# An antibody Fv against an archaeal ATP-cone protein

A single tyrosine is the only aromatic residue at this site on an ATP-cone domain-containing protein from Candidatus Naiadarchaeales. It lies on a mostly helical surface, among basic side chains, small hydrophobic ones and an aspartate. The binder is an antibody Fv.

Target sequence, possibly one domain of the protein: MNVLKRDRSTEAFSSSKLIRGCKRAGCTSTVAKIVAARVRKRAYNRISTSKIRKLAIATIRMYDSRSAKAFAGHKRH

Starting heavy and light chains: VH: EVQLLESGGGLVQPGGSLRLSCAASGFTFKDYAMAWVRQAPGKGLEWVSLLLNVPDSAYYADSVKGRFTISRDNSKNTLFLQMNRLRVEDTAVYFCVRIRVGESSSFNLWGRGTLVTVSS VL: DIQMTQSPSTLSASVGDRVTMTCRASQTVNRYLAWYQQKPGKAPKLLIYQADKLESGIPSRFSGSGSGTEFTLTISSLQPDDVATYYCQQELFDDTFGLGTKVEIK

Modelled complex:
Amino acid sequence: MNVLKRDRSTEAFSSSKLIRGCKRAGCTSTVAKIVAARVRKRAYNRISTSKIRKLAIATIRMYDSRSAKAFAGHKRH
Amino acid sequence: EVQLLESGGGLVQPGGSLRLSCAASGFTFKDYAMAWVRQAPGKGLEWVSLLLNVPDSAYYADSVKGRFTISRDNSKNTLFLQMNRLRVEDTAVYFCVRIRVGESSSFNLWGRGTLVTVSS
Amino acid sequence: DIQMTQSPSTLSASVGDRVTMTCRASQTVNRYLAWYQQKPGKAPKLLIYQADKLESGIPSRFSGSGSGTEFTLTISSLQPDDVATYYCQQELFDDTFGLGTKVEIK
Repeated sequence: MNVLKRDRSTEAFSSSKLIRGCKRAGCTSTVAKIVAARVRKRAYNRISTSKIRKLAIATIRMYDSRSAKAFAGHKRH
Repeated sequence: EVQLLESGGGLVQPGGSLRLSCAASGFTFKDYAMAWVRQAPGKGLEWVSLLLNVPDSAYYADSVKGRFTISRDNSKNTLFLQMNRLRVEDTAVYFCVRIRVGESSSFNLWGRGTLVTVSS
Repeated sequence: DIQMTQSPSTLSASVGDRVTMTCRASQTVNRYLAWYQQKPGKAPKLLIYQADKLESGIPSRFSGSGSGTEFTLTISSLQPDDVATYYCQQELFDDTFGLGTKVEIK
């Protein structure tokens, strides 16, 4: 499954990249793994990075609202 | 009452197999991430395996990867640990653990433990 | 890989003493540290989560402090019931426990 980036290029979906982003925002390892798994399940081919980010924020908020705010403030690519 | 009850421990020879079970009661089992933690006699605590409450999401310590398989049956409120190719260093009390998931992923409910002894 | 170092390994004190033990992480774990009590022959019990939050049902003589790499568990007035081994656990990386501090009454 490929992800459509803001510059119109594509890359493969990366659970590891999302997990690292969640941990950087302050999620525990367990929460980061849950978030990545749930976002991957909702993803589709050519899903935008903007949509992935929105899905990630919404999912993190279910478990840790502080980390969701921190993730939302993270610099986008 | 909220509790976890492990079973299936015992004495086994090196290279043997055991299957541990953990019966959960008093809470909505399917909604929780679960773990196994072990403690060798006279030693500290060692995380063994984690099973998330989402499909295909099992994690293992390097010391058991490829030999142990964690699984669950949500219809029976039961967590499992299949242990294959057992080694003497796997000798420990094995605890079933429920993980509180949120701003903290703390181990807030522990079973009583079941003893696994690997000896020839 | 993150290493958790607890000190001292053994601590002897009198009933009523203020007892302090430490947990050091090799990398910052922010506030994601828990403390557990384990009495001989029993399962561990959660005392403190998020470095300083007391778990429901735990006596108020227990408190935690710290953030980043250095954390402290304090028992304000040691009781005989507090004879146990205390473990710290970080939750930011793949869960890692310290080796424990054994508390004894002298």

All structures and binding effects here come from prediction, with no laboratory measurement behind them. Numbering is sequential along each chain, not by an antibody scheme. Binder residues are labelled heavy or light, and unlabelled residues are the target's. Each variant is built from the best design so far, called the reference, and compared with it.

## The loops around target T28

With heavy S105L and light L92G applied, predicted binding is reduced. In the reference, heavy S105 in CDR-H3 hydrogen-bonds to T28, while light L92 in CDR-L3 only grazes K23 and the stretch from C27 to S29. Leucine has no hydroxyl to offer and glycine loosens a backbone, so either could be responsible. The variant cannot be placed reliably and is dropped.

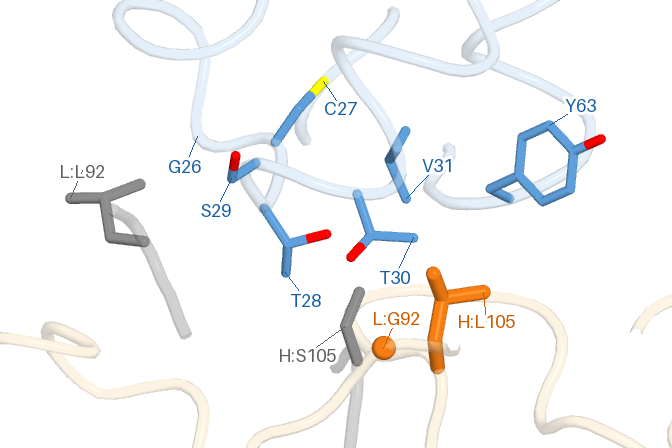
Heavy S105L and light L92G near T28, S29 and T30, with old side chains gray, new ones orange and target residues blue. In every panel, a dashed line is a polar contact in that particular model; the text counts only contacts that most of the models share.

The bottom line on heavy S104V with light Y32W and D94E is poorer predicted binding. Heavy S104 merely brushes T28, but light Y32 in CDR-L1 hydrogen-bonds to the G26 backbone, and light D94 forms a salt bridge with K33. The larger side chains may upset this geometry, though the modelled complex is too uncertain to tell. The reference stays.

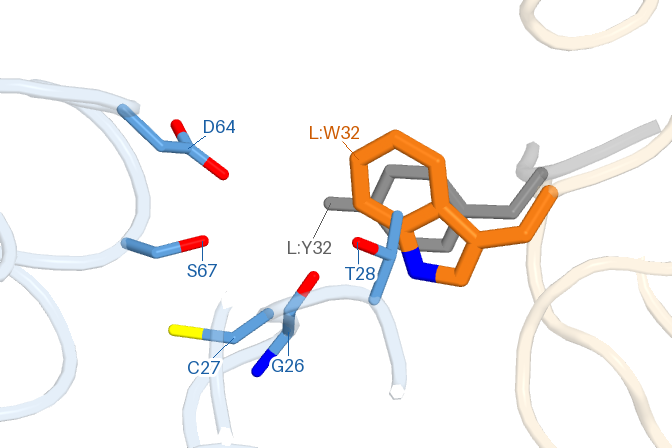
Light Y32W near G26, T28 and D64, with the variant laid onto the earlier design's pose.

## The heavy chain at target R38 and Y63

Think of heavy N53D with G102K as a predicted upgrade to binding. Heavy N53 in CDR-H2 hardly reaches R38, whereas the similarly sized aspartate forms a salt bridge with it. Heavy G102 only skims the target, and the lysine hydrogen-bonds to the M62 backbone. Elsewhere, heavy L50 meets T30 and light Y32 gains a hydrogen bond to D64. Either replacement could explain the gain, and both enter the reference.

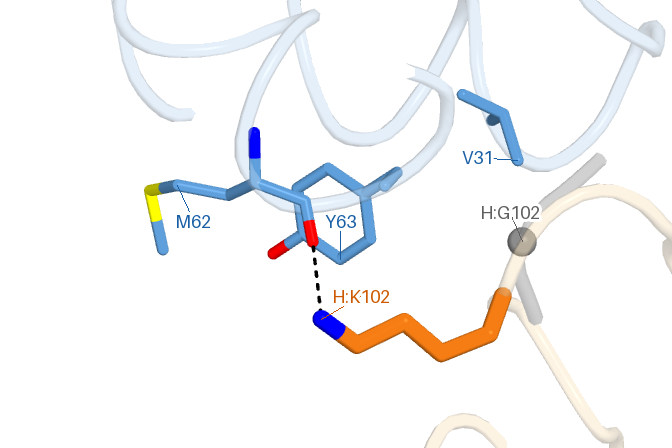
Heavy G102K beside V31, M62 and Y63.

Once heavy K102F and E103A are made, the binder is expected to grip more loosely than the reference. Phenylalanine rests against Y63 but gives up the lysine's bond to M62. Alanine keeps a backbone hydrogen bond with Y63 and removes a negative charge near D64. The light chain also loses hydrogen bonds to D64 and S29. The lost polar contacts may outweigh the new aromatic one, and the pair is discarded.

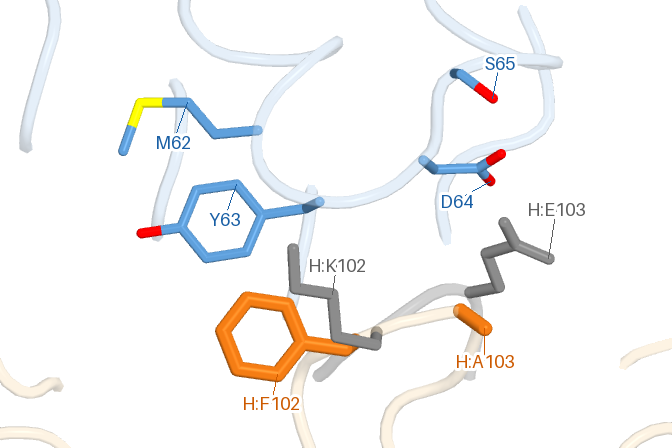
Heavy K102F and E103A beside M62, Y63 and D64.

Next comes heavy D53Y, and predicted affinity worsens sharply. A bulky neutral ring replaces the carboxylate paired with R38, and the Fv no longer has a dependable placement. Since the earlier asparagine allowed one without a salt bridge, bulk probably matters along with the lost charge. Aspartate stays.

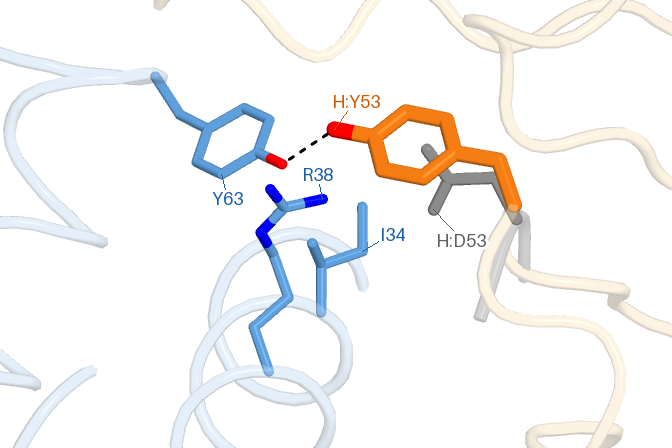
Heavy D53Y near I34, R38 and Y63.

## Side chains facing target T28, K33 and D64

Given light E91S, the binder is predicted to bind much as before. The glutamate lies against T28 and shares a backbone hydrogen bond with S29. Serine gives up the former and keeps the latter, while heavy K102 settles against Y63. The long acidic side chain seems dispensable here, but the reference is unchanged.

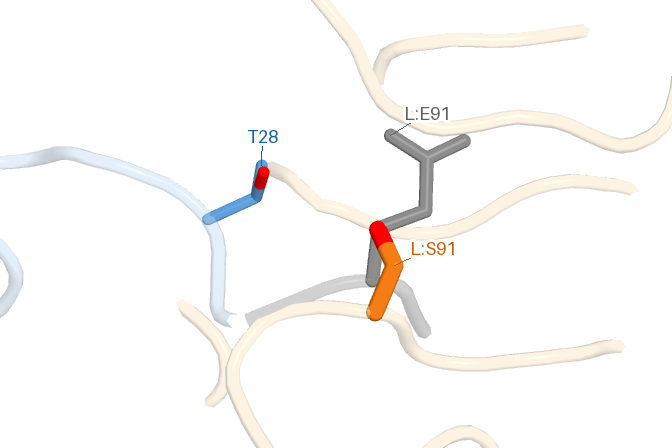
Light E91S beside T28.

With heavy Y59F applied, binding is predicted to hold steady. Both rings lie against K33, whose long aliphatic stem suits an aromatic neighbor. The hydroxyl apparently adds little, and the reference keeps its tyrosine.

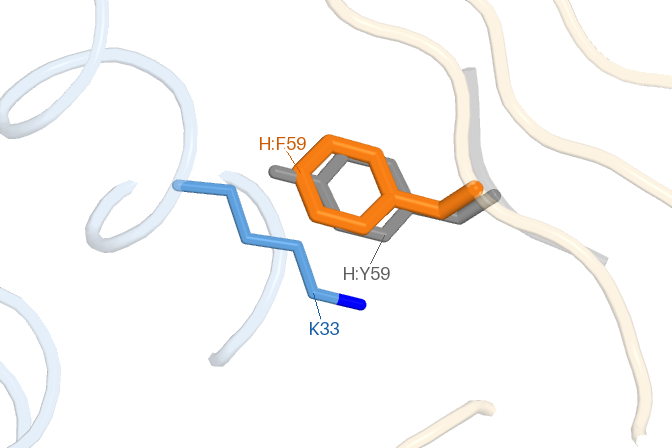
Heavy Y59F beside K33.

For light E91Y, the bottom line is essentially unaffected binding in the prediction. Tyrosine still touches T28 but lacks the backbone bond with S29. Heavy S105 also loses its hold on T28, and heavy L50 leaves T30. The contacts do not explain why these losses cost so little. The replacement is not kept.

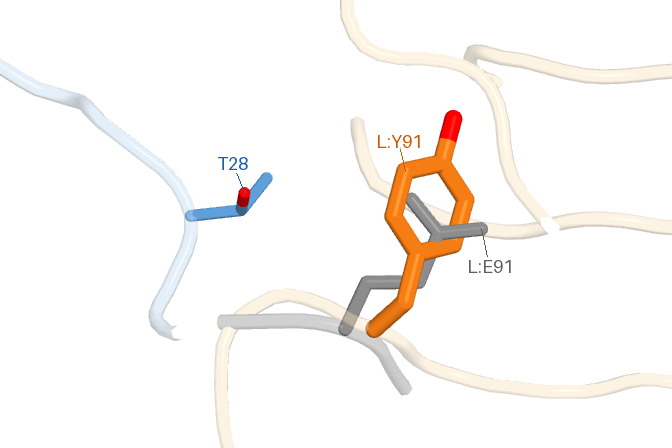
Light E91Y beside T28.

Think of heavy E103N as neutral for predicted binding. Asparagine preserves the backbone bond with Y63 and removes the like-charge pairing with D64, while light R31 is no longer close to R66. These repulsions may be mild, perhaps screened by solvent. The reference keeps its glutamate.

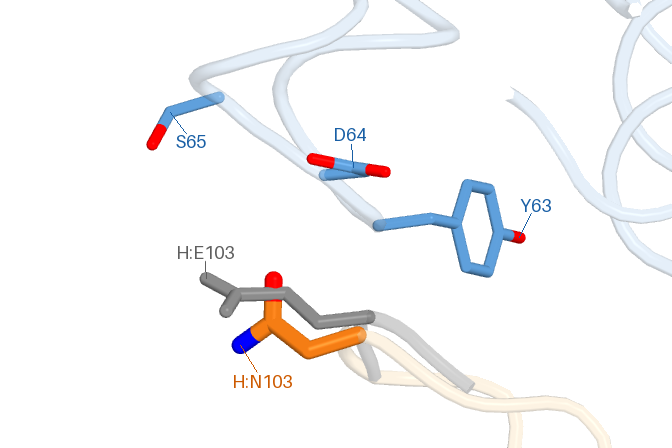
Heavy E103N near Y63, D64 and S65.

## The target's K33–R38 helix and G26 loop

Once heavy L52Y and light F93S are made, the modelled grip is far looser than the reference's. Heavy L52 fits against K33 and I34, where a tyrosine may be too large. Light F93 scarcely contacts K23 and S29, but its ring could support CDR-L3. No trustworthy complex emerges to separate these explanations, and both replacements are dropped.

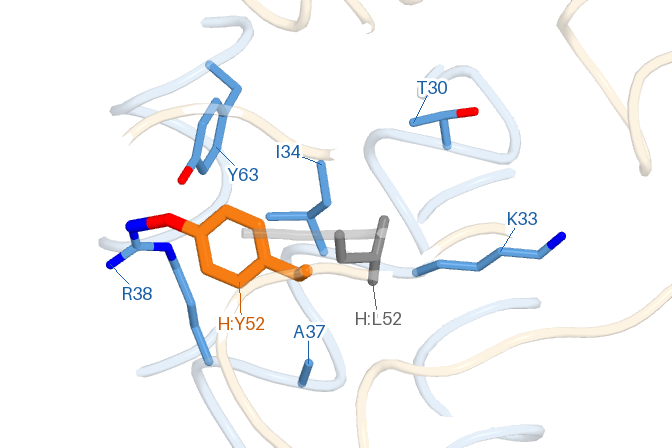
Heavy L52Y near K33, I34, A37 and R38.

Light Y32R follows, and predicted affinity improves. Arginine retains the hydrogen bond to the G26 backbone and the contact with T28, though it no longer lies against G26. The tyrosine's hydrogen bond to D64 becomes a salt bridge. Heavy S105 also reaches T30, and light R31 is no longer near R66. A guanidinium group can serve a backbone carbonyl and a carboxylate together, which likely explains the gain. This variant becomes the reference.

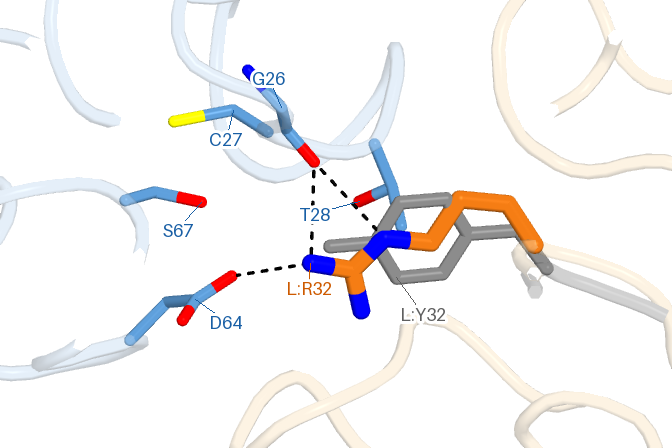
Light Y32R near G26, T28 and D64.

Carrying heavy L52Y and K102I with light F93V, the binder is predicted to bind far less readily. The leucine against K33 and I34 is replaced, as are the lysine bonded to M62 and the phenylalanine grazing S29. The new arrangement is too uncertain to read. Both variants with heavy L52Y fare badly, but both also remove light F93, so neither change can be singled out. The reference stands.

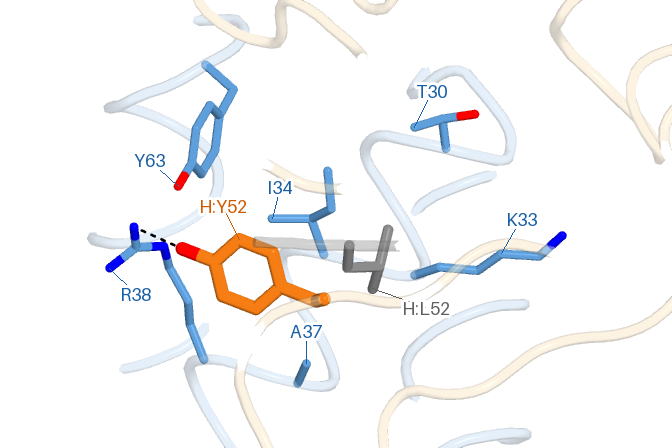
Heavy L52Y near T30, K33, I34 and R38.

With heavy V54Y and light E91S and L92F applied, predicted binding is enhanced. Heavy V54 rests on A37 and R38. Its replacement hydrogen-bonds to R38 through its own backbone, and heavy P55 takes over the packing. Light S91 keeps the backbone bond with S29. Light F92 also bonds to that backbone and lies across K23 and G26, where leucine made only glancing contact. At T30, heavy V101 takes over from heavy L50 and S105.

Light E91S alone was neutral earlier, which points toward the aromatic replacements without distinguishing them. All three are carried forward.

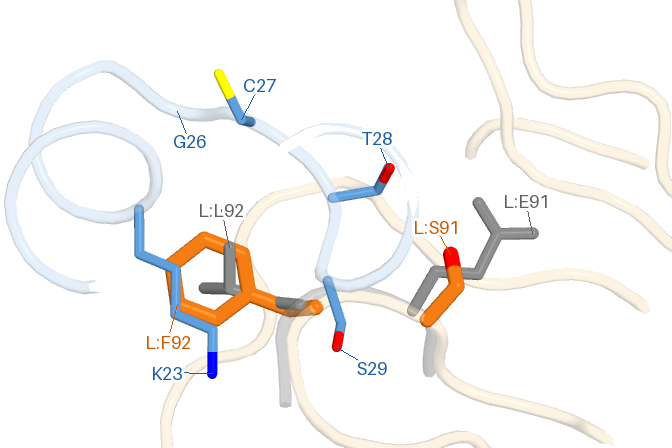
Light L92F and E91S near K23, G26, T28 and S29.

## In and around CDR-H3 and CDR-L3

The bottom line on heavy S106P is improved predicted binding. Neither serine nor proline makes lasting contact with the target, and heavy E103 loses its backbone bond with Y63. The contacts therefore do not explain the gain. Proline restricts backbone rotation and may steady CDR-H3 in a useful shape. It joins the reference.

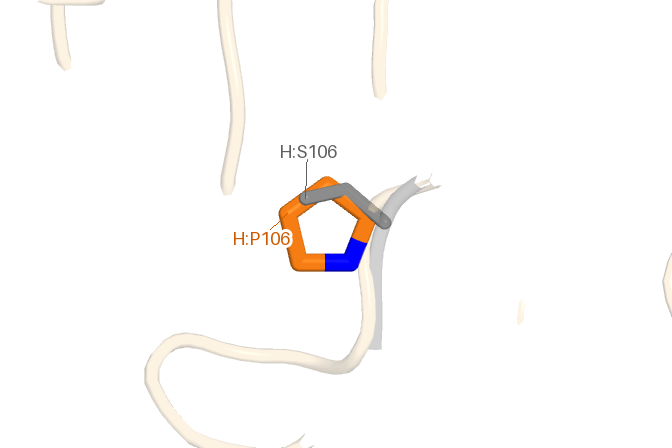
Heavy S106P, with no target residue close enough to be drawn.

Think of heavy A33V with S104G as an upgrade in predicted binding. In CDR-H1, the alanine has no sustained target contact, while valine just reaches T30 and I34. Glycine brushes T28 as the serine did, and heavy L52 loses contact with K33. Valine may fill a small gap, or glycine may ease a turn, but these faint contacts settle neither idea. Both are kept.

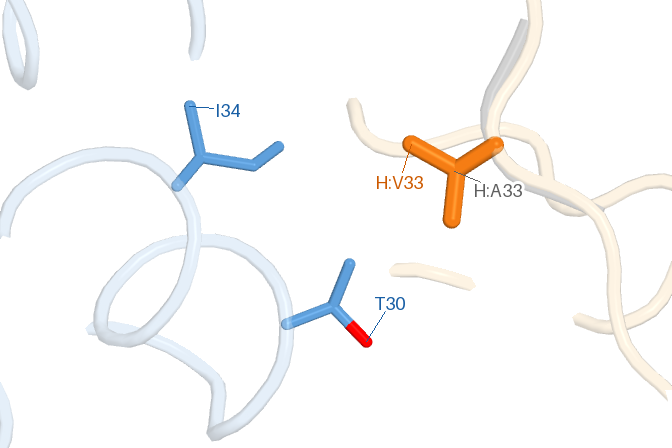
Heavy A33V near T30 and I34.

Once heavy G104S and light S91E and F92Y are made, the binder is expected to grip far more loosely than the reference. The restored serine still just grazes T28, and the restored glutamate again lies against it, keeping the backbone bond with S29. Light Y92 stays against K23 and hydrogen-bonds to its backbone, but loses the phenylalanine's contacts with G26 and S29.

Elsewhere, heavy V101 leaves T30 and heavy K102 leaves Y63, although heavy E103 regains its Y63 bond and heavy S105 touches T30. The new hydroxyl may pull CDR-L3 out of position, but the two reversions could also contribute. None is retained.

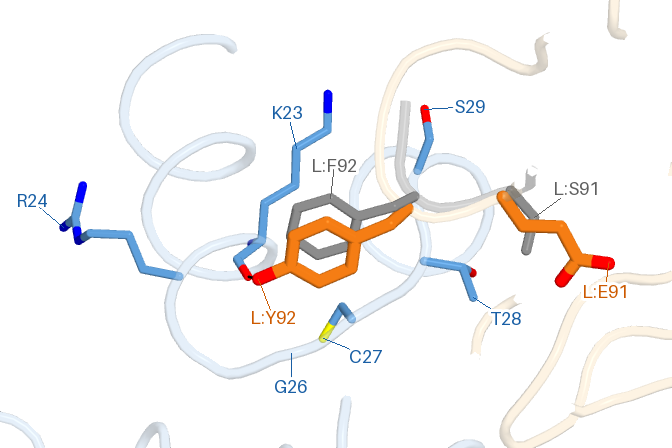
Light F92Y and S91E near K23, G26, T28 and S29.

## The whole interface

The best design is the reference that took up heavy A33V and S104G. It also carries heavy N53D, V54Y, G102K and S106P, and light Y32R, E91S and L92F. It is predicted to bind far better than the start, with a confidently modelled interface.

Final heavy and light chains: VH: EVQLLESGGGLVQPGGSLRLSCAASGFTFKDYVMAWVRQAPGKGLEWVSLLLDYPDSAYYADSVKGRFTISRDNSKNTLFLQMNRLRVEDTAVYFCVRIRVKEGSPFNLWGRGTLVTVSS VL: DIQMTQSPSTLSASVGDRVTMTCRASQTVNRRLAWYQQKPGKAPKLLIYQADKLESGIPSRFSGSGSGTEFTLTISSLQPDDVATYYCQQSFFDDTFGLGTKVEIK

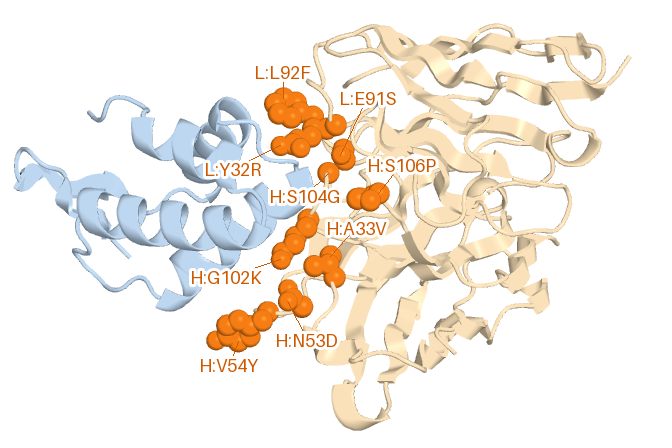
The whole final complex, target pale blue and binder pale orange, with side chains that differ from the start shown as orange spheres.

The predictions favor opposite charges placed at specific partners: aspartate at heavy 53 for R38, arginine at light 32 for D64 and the G26 backbone, and the original aspartate at light 94 for K33. Along the target helix, they favor compact hydrophobic side chains, with heavy L52 against I34, heavy V101 against T30, I34 and Y63, and heavy P55 against A37, R38 and K41. Heavy K102 rests on Y63, and either tyrosine or phenylalanine at heavy 59 serves K33.

Around the G26–T28 loop, the favored design has a small hydroxyl at heavy 105 for T28, phenylalanine at light 92 over K23 and G26, and CDR-L3 backbone bonds to S29. Proline at heavy 106 helps without lasting target contact, while light 91 and heavy 103 tolerate some variation.

The clearest replacement to avoid is tyrosine at heavy 53. The predictions also disfavor tyrosine at heavy 52 or light 92, removal of light F93, and hydrophobic residues at heavy 102 or 105, though each of these appears only alongside other changes.